User: The target is a DUF4286 domain-containing protein from Bacteroidota, possibly just one domain of it, and the binder is an antibody Fv.

Target: MIIYNVTIKVDWSIAEDWEKWMKEEYIPELLETGCFDKHQLVRLLQVDETEGPTYATQYYAPTLTKYDHYLQYYAPALRKKVTEKWGQKYVDFRTLMQVVE

Starting design: VH: DVQLQESGPSLVKPSQTLSLTCSVTGDSIETGGWSWIRKFPGNRLEYMGYVNEFGFTLYNPSLKSRISITRDTSKNQYYLDLNSVTTEDTATYYCANAVLVYWGQGTLVTVSA VL: DIVLTQSPATLSVTPGNSVSLSCRASQSISTDLHWYQQKSHESPRLLIKYASERLSGIPSRFRGRGRGTRFRLSINSVETEDFGMYFCQQSKTDNLTFGGGTKLEIK

The predicted pose of the binder on its target:
């Protein structure tokens, strides 16, 4: 089981709209690719929120191959949607993790 | 738009390390994962392993003690090192992307004394 | 390892006739099976991903079907350009494996 984790700090100016858009539009579209079986969206506590809140979206793929198919066929279009809608009002960082338990 | 090209020696002696380079054009190797596959005489294909966009590697268990796949993002290249080769490693070696859609032309490597 | 067994090893066909190539998996792989064509002196070419999804530019005479352990590639009205080797490949596990191949040759 692989976790594709996206940590993202969003400006306060977009945070409410971004969270709603994530829940209602972006995450459903990403899951519809069939590459991930489940997700969770969490907010990081005890981090510097001067410029905005920080979230992590975690997507669970059964294999590295499913993750790589997401990267090949779906990620460019989905990532473009994020940059076109929110511009420079966020910063993100991606990590790939394996479930060990 | 993505092109891959293998380069390296065509002849390697037993017990030496087989080293190949894959040069990638038309995309950055940081945007995805990159694989090595080989085809033996008799048309048997074997997936050797890959390196992903974060530098994580996964190897075929049958090769795990002998194989190393590395990359150099500044040159947009990735590499195969196969240690302690024998004549049974004689094959055509292909580089490919992680989902095995884009392939290099292949390079024949003969292991012979 | 997941073993893929392709049959027949060689299939002789007159152009214009239709053929079906078989791939069997040693365990269920859902629809995580892909089909490649390799002509002499060429690299493998992906035809069908995920059992039935034809890649862009692949002629509609190529059709894939199956799930679980039994998969088939059909070629309706074989053309002379279709002769060569055909391989199935599974991605159910990250240790990717290929079938032994079917040679499609002129009868």
């Amino acid at each position: 089981m692989i976790i594709y984790n996206v940590t993202i700090k969003v400006d306060w100016s977009i945070a409410e709209d971004w969270e709603k858009w994530m829940k209602e539009e972006y995450i459903p579209e990403l899951l519809e690719t069939g590459c991930f079986d489940k997700h969770q969206l969490v907010r990081l506590l005890q981090v510097d929120e001067t410029e905005g809140p920080t979230y992590a979206t975690q997507y669970y793929a059964p294999t590295l191959t499913k993750y790589d198919h997401y990267l090949q066929y779906y990620a460019p279009a989905l990532r473009k949607k994020v940059t076109e809608k929110w511009g420079q009002k966020y910063v993100d960082f991606r990590t790939l993790m394996q479930v060990v338990e | 738009d993505v092109q891959l090209q293998e380069s390296g020696p065509s002849l390697v002696k037993p017990s030496q390390t087989l080293s190949l380079t894959c040069s990638v054009t038309g995309d950055s190797i940081e945007t995805g994962g990159w694989s090595w596959i080989r085809k033996f005489p008799g048309n048997r294909l074997e997936y050797m392993g890959y390196v992903n966009e974060f530098g994580f590697t996964l190897y075929n268990p049958s090769l795990k003690s002998r194989i190393s796949i590395t990359r150099d993002t500044s040159k947009n290249q990735y590499y195969l090192d196969l240690n302690s080769v024998t004549t049974e490693d004689t094959a055509t070696y292909y580089c490919a992307n992680a989902v095995l859609v884009y392939w290099g032309q292949g390079t024949l490597v003969t292991v012979s004394a | 390892d997941i073993v893929l067994t392709q049959s027949p090893a060689t299939l002789s066909v007159t152009p214009g006739n239709s053929v079906s190539l078989s791939c069997r998996a040693s365990q269920s792989i859902s629809t995580d099976l892909h089909w490649y064509q390799q002509k002499s002196h060429e690299s493998p070419r992906l035809l069908i991903k995920y059992a039935s999804e034809r890649l862009s530019g692949i002629p509609s005479r190529f059709r894939g079907r199956g799930r679980g352990t039994r998969f088939r590639l059909s070629i309706n009205s074989v053309e002379t350009e279709d002769f060569g080797m055909y391989f199935c490949q599974q991605s159910k596990t990250d240790n990717l494996t290929f079938g032994g191949g079917t040679k499609l040759e002129i009868k």

How does the antibody sit?

Expert: Every structure and binding effect here comes from a model, with no experiment behind it. Numbering runs sequentially along each chain, without an antibody scheme.

The Fv covers a target helix spanning Leu64 to Tyr73. Heavy Tyr50, Glu53 and Asn97 hydrogen-bond to the target's Asp68, Tyr67 and Gln72, respectively. Heavy Ala98 and Val99 rest on Asp68, with Val99 also meeting Gln72. Heavy Phe56 lies against Leu64, and Phe54 reaches Arg94 and Leu96 on a strand.

Light Lys49, Tyr50 and Ser91 contact the target's Tyr73, His69 and Thr65, respectively. Light Asp94 sits by Thr63 and Leu64, hydrogen-bonding to the helix's opening backbone and to Thr65.

User: In the first trial, does heavy E30D/light E53Q bind more or less avidly than the start?

Expert: About equally, by prediction. Neither position, in CDR-H1 and CDR-L2 respectively, touches the target consistently before or after, which may be why shortening one acid and neutralizing the other matters little. The start remains the current lead.

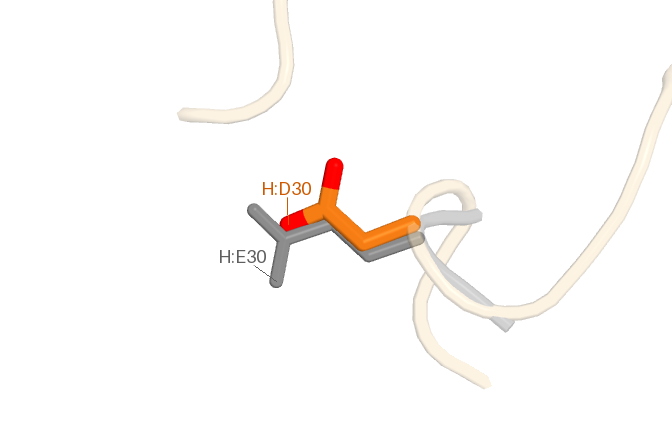
Heavy E30D, with no target residue near enough to draw; close-ups show old side chains gray, new ones orange and target residues blue. Here and below, any dashes link polar atoms that lie close in one sampled model; some don't hold up in repeat predictions, and the text doesn't count them.

User: Is light Y50F an improvement on the current lead?

Expert: No, it is predicted to be roughly equal and is not kept. Phenylalanine lies against the target's His69 just as tyrosine does, suggesting that the ring provides this CDR-L2 contact and the hydroxyl is dispensable here.

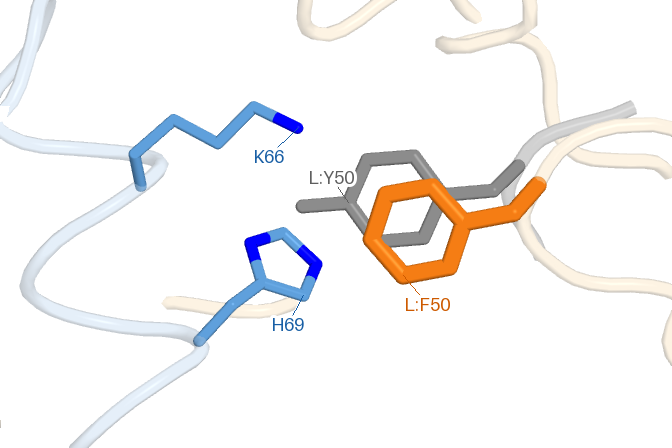
Light Y50F beside target Lys66 and His69.

User: Would heavy V99L compromise the hold on the target?

Expert: Yes, severely, in the model. Valine in CDR-H3 contacts the target's Asp68 and Gln72, and leucine adds His69 and Tyr73. Heavy Tyr50 and Phe54 gain contacts too, but heavy Glu53 stops packing against Tyr67. The longer side chain may shift how the antibody seats on the helix, so touching more residues need not mean fitting better.

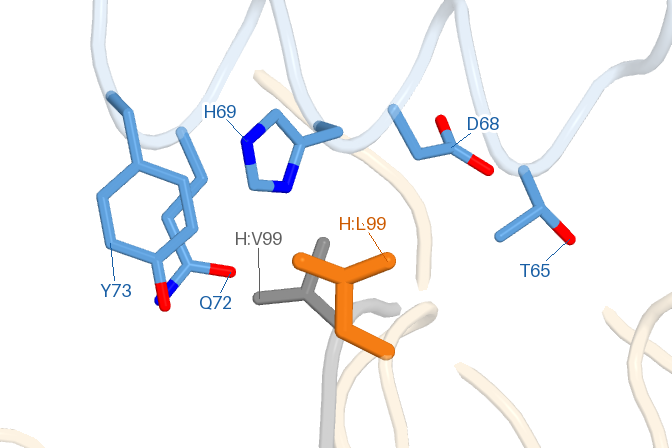
Heavy V99L with target Thr65, Asp68, His69, Gln72 and Tyr73.

User: What is the impact of heavy F56M/light K49Y?

Expert: Predicted binding strength falls sharply. In CDR-H2, methionine gives up the ring's contact with target Leu64 and only grazes Leu96. Tyrosine at the light framework position meets Tyr73, as lysine does. Heavy Phe54 gains Thr95, while heavy Glu53 loses its packing on Tyr67. Uncovering the hydrophobic Leu64 is a plausible cost, but the two mutations cannot be separated.

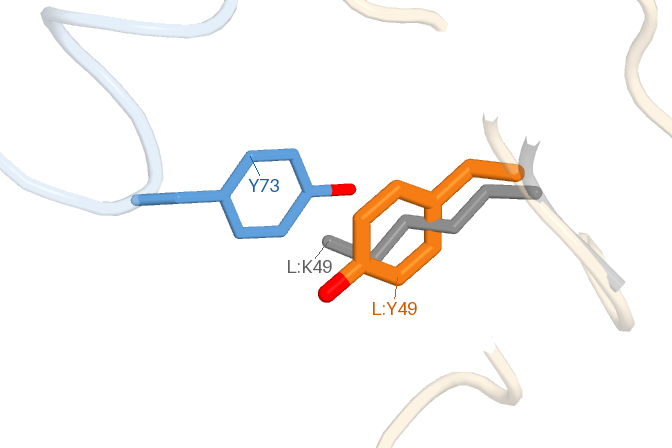
Light K49Y against target Tyr73.

User: Does light T93A bind more or less avidly?

Expert: About as avidly, the model says, so the current lead stands. Threonine and alanine at this CDR-L3 position both merely brush the target's Thr65, so the threonine's hydroxyl and branching seem to contribute little.

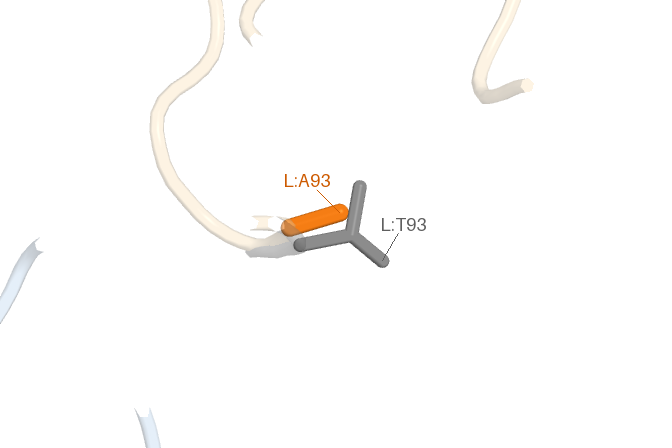
Light T93A, with no target residue within drawing range.

User: Does heavy F54D/light S91N improve on the current lead?

Expert: No, it is predicted to be a large step backward. Heavy Phe54 normally lies across the target's Arg94 and Leu96, and light Ser91 against Thr65. The variant has no reliable modelled placement, so its contacts are unknown. Aspartate would be a poor substitute for a ring beside leucine, although either mutation could be responsible.

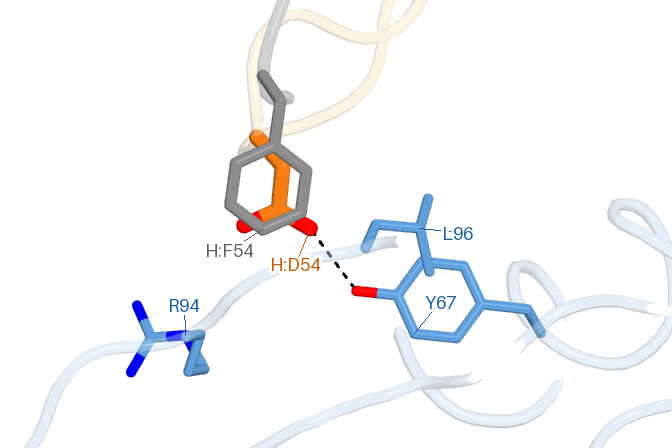
Heavy F54D near target Tyr67, Arg94 and Leu96.

User: Is heavy N97Q likely to weaken the hold?

Expert: Yes, the expected hold is far weaker. Both amides hydrogen-bond from CDR-H3 to the target's Gln72, and heavy Tyr50 even gains contact with Leu64. The contacts do not explain the loss, though the extra methylene may be awkward to accommodate.

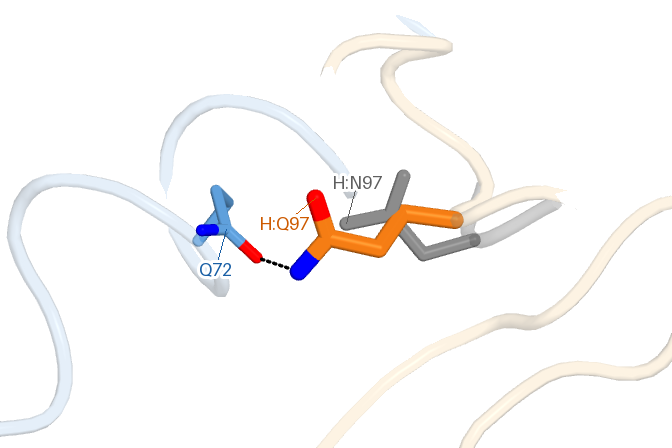
Heavy N97Q beside target Gln72.

User: What does heavy V101L do to binding strength?

Expert: Predicted binding strength increases, and this variant becomes the current lead. Valine in CDR-H3 hardly reaches the target's Tyr73, whereas leucine settles against both Gln72 and Tyr73. The added length probably fills spare room at this end of the helix.

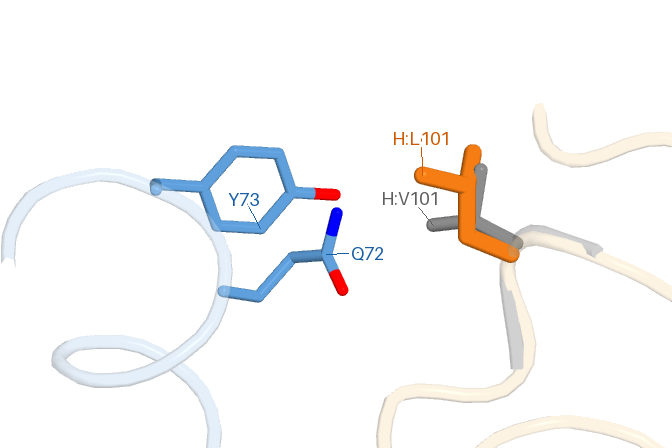
Heavy V101L with target Gln72 and Tyr73.

User: Is light D94W more or less avid than that design?

Expert: Much less avid, by prediction. Aspartate hydrogen-bonds to the backbone of target Leu64 and Thr65, where a carboxylate suits the exposed NH groups at a helix's start. Tryptophan cannot accept those bonds and finds no lasting contact. Heavy Tyr50 also loses Asp68 and heavy Phe56 loses Leu64, suggesting that this CDR-L3 aspartate helps position both chains.

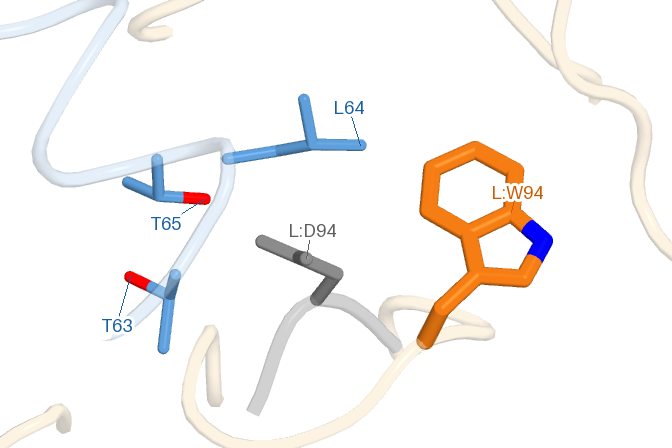
Light D94W by target Thr63, Leu64 and Thr65.

User: Is heavy Y50K/V99H an improvement?

Expert: No, the model makes it a major step backward. In the current lead, heavy Tyr50 hydrogen-bonds to the target's Asp68, and heavy Val99 fits against Asp68, His69 and Gln72. Lysine might in principle pair with Asp68, but the variant has no dependable docking. Losing the tyrosine ring, crowding the valine's site, or both could account for that.

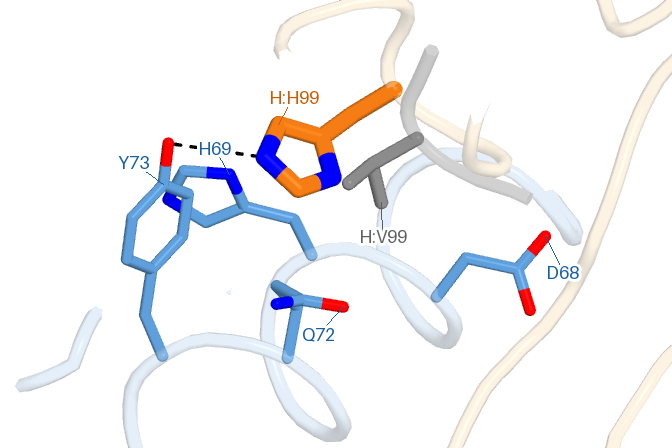
Heavy V99H with target Asp68, His69, Gln72 and Tyr73.

User: Would heavy E53D compromise the hold?

Expert: Unlikely; the hold is predicted to tighten, and the mutation joins Leu101 in the current lead. Aspartate keeps the hydrogen bond and packing with target Tyr67 and adds Leu71, while neighboring heavy Phe54 gains Tyr67 and Thr95. The shorter acid seems to let CDR-H2 sit more snugly, even though it remains near the target's similarly charged Asp68.

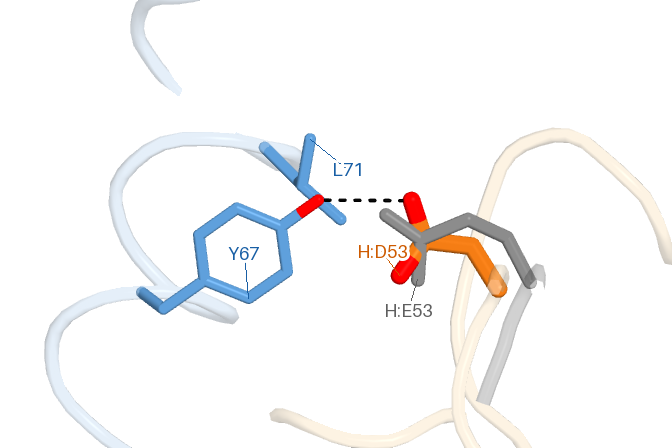
Heavy E53D with target Tyr67 and Leu71.

User: How does light D32E affect binding strength?

Expert: Computed binding strength is essentially unaffected, and the mutation is left out. Either acid in CDR-L1 forms a salt bridge with the target's Lys66, whose flexible side chain can probably accommodate both lengths. Heavy Asp53 is no longer close to Asp68, with no evident benefit.

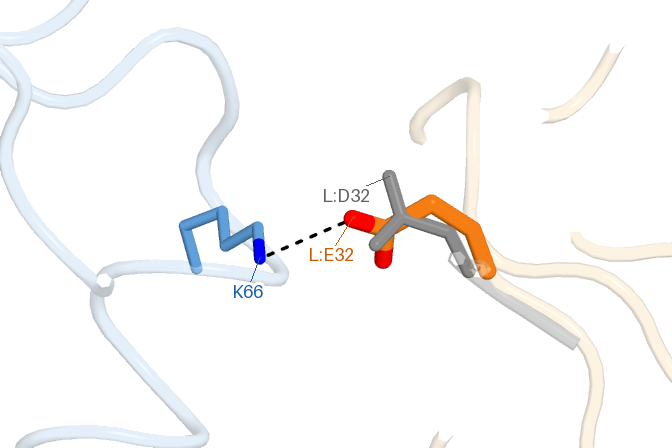
Light D32E beside target Lys66.

User: Does heavy L58D bind more or less avidly?

Expert: About equally in the model, so it is not adopted. Leucine in CDR-H2 only skims the target's Leu64, while aspartate lies against it, and heavy Asp53 again moves clear of Asp68. A charged group presumably gains little from touching a hydrophobic side chain.

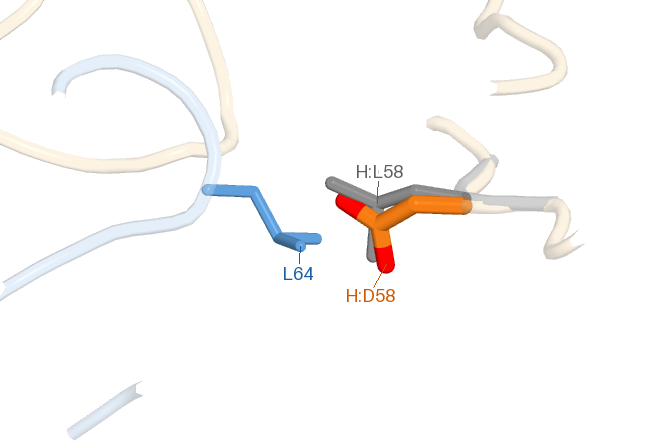
Heavy L58D beside target Leu64.

User: Is heavy D53R better than the current lead?

Expert: No, it is predicted to be far worse. Arginine removes the like-charge pairing with target Asp68, but forfeits aspartate's contacts with Tyr67 and Leu71 and makes no stable replacements. Heavy Phe54 comes off Tyr67 and Arg94, and heavy Tyr50 stops packing on Asp68. Across the three residues tried here, a short hydrogen-bond acceptor appears to matter more than a charge opposite to Asp68.

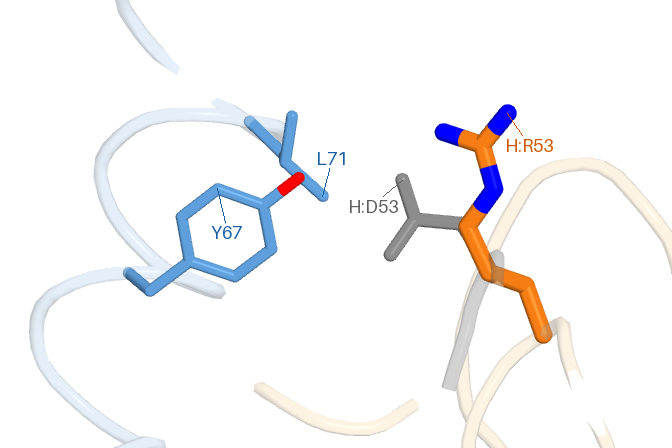
Heavy D53R near target Tyr67 and Leu71.

User: Would light S91V loosen the hold?

Expert: Unlikely; the modelled hold stays about the same, and so does the current lead. Valine contacts the target's Thr65 from CDR-L3 as serine does. Light Asp32 loses its salt bridge to Lys66, and heavy Asp53 eases away from Asp68. Those changes may offset each other, or both may be minor.

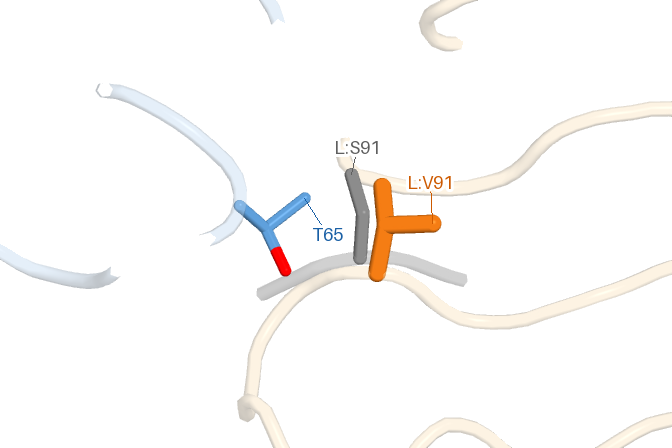
Light S91V against target Thr65.

User: What is the effect of heavy T31N/light S91D?

Expert: Binding strength is predicted to rise, and both mutations enter the current lead. Heavy residue 31 in CDR-H1 only grazes the target's Leu71, before and after. Light Asp91 keeps the Thr65 contact and adds a hydrogen bond to His69, which neither serine nor valine makes. Heavy Asp53 also sits clear of Asp68. The new bond is a plausible explanation, but neither mutation is tested alone.

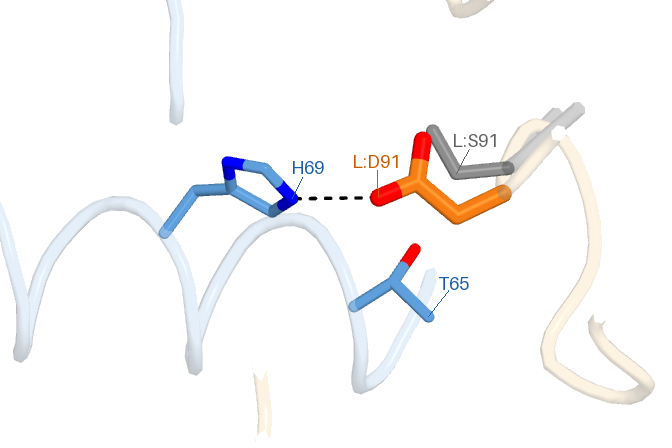
Light S91D with target Thr65 and His69.

User: Does heavy V99N/light D94L bind more or less avidly?

Expert: Far less avidly, by prediction. Heavy Val99 in the current lead nestles among the target's Asp68, His69, Gln72 and Tyr73, while light Asp94 bonds to the helix backbone. The model cannot place the variant with confidence. Asparagine makes a nonpolar contact polar, and leucine cannot accept hydrogen bonds, so either could do the damage.

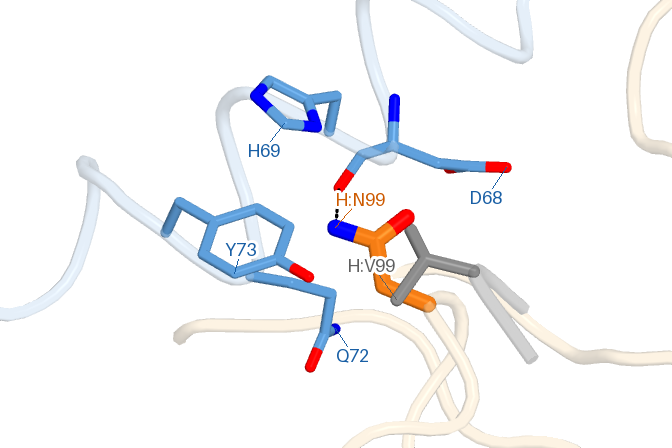
Heavy V99N with target Asp68, His69, Gln72 and Tyr73.

User: Does heavy G32L improve on the current lead?

Expert: No, the prediction is roughly equal, and it is not carried forward. Glycine in CDR-H1 scarcely meets the target's Leu71, whereas leucine lies against Leu71 and Gln72. The contacts leave the lack of gain unexplained; losing glycine's backbone freedom might cancel the extra packing.

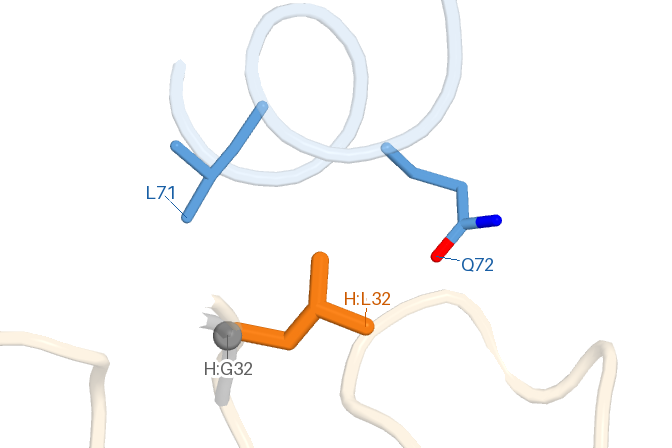
Heavy G32L with target Leu71 and Gln72.

User: Which design is best overall?

Expert: The one carrying heavy T31N/E53D/V101L and light S91D. Its predicted binding is far better than the start's, and its interface is modelled with confidence.

Final design: VH: DVQLQESGPSLVKPSQTLSLTCSVTGDSIENGGWSWIRKFPGNRLEYMGYVNDFGFTLYNPSLKSRISITRDTSKNQYYLDLNSVTTEDTATYYCANAVLLYWGQGTLVTVSA VL: DIVLTQSPATLSVTPGNSVSLSCRASQSISTDLHWYQQKSHESPRLLIKYASERLSGIPSRFRGRGRGTRFRLSINSVETEDFGMYFCQQDKTDNLTFGGGTKLEIK

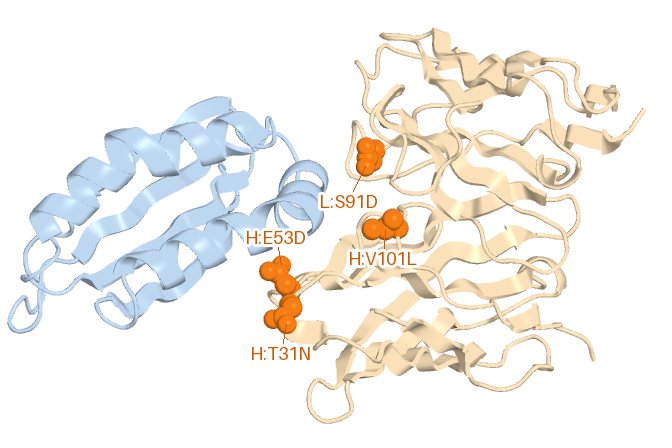
The final complex, with the target pale blue, the binder pale orange and side chains that differ from the start as orange spheres.

User: What does this target want from a binder?

Expert: The predictions favor a close fit along its helix, with short polar side chains at the hydrogen-bonding sites: aspartate at light 94 for the Leu64 and Thr65 backbone, aspartate at heavy 53 for Tyr67, and asparagine at heavy 97 for Gln72. Aspartate at light 91, facing His69, also looks useful, though it is only tested alongside heavy Asn31.

They favor compact valine at heavy 99, against the middle of the helix, and the longer leucine at heavy 101, although Leu101's packing on Gln72 and Tyr73 is not a prominent contact in the final model. Rings seem worth keeping at heavy 50 for Asp68, heavy 54 for Tyr67 and the Arg94 to Leu96 strand, and heavy 56 for Leu64, but that evidence comes from paired mutations. Light 50 accepts tyrosine or phenylalanine against His69, and light 32 accepts either acid opposite Lys66.

The predictions argue against lengthening heavy 97 or 99, putting bulky hydrophobic residues at light 94, or placing arginine at heavy 53 to complement Asp68. Extra contact alone, as at heavy 32 and 58, brings no predicted gain.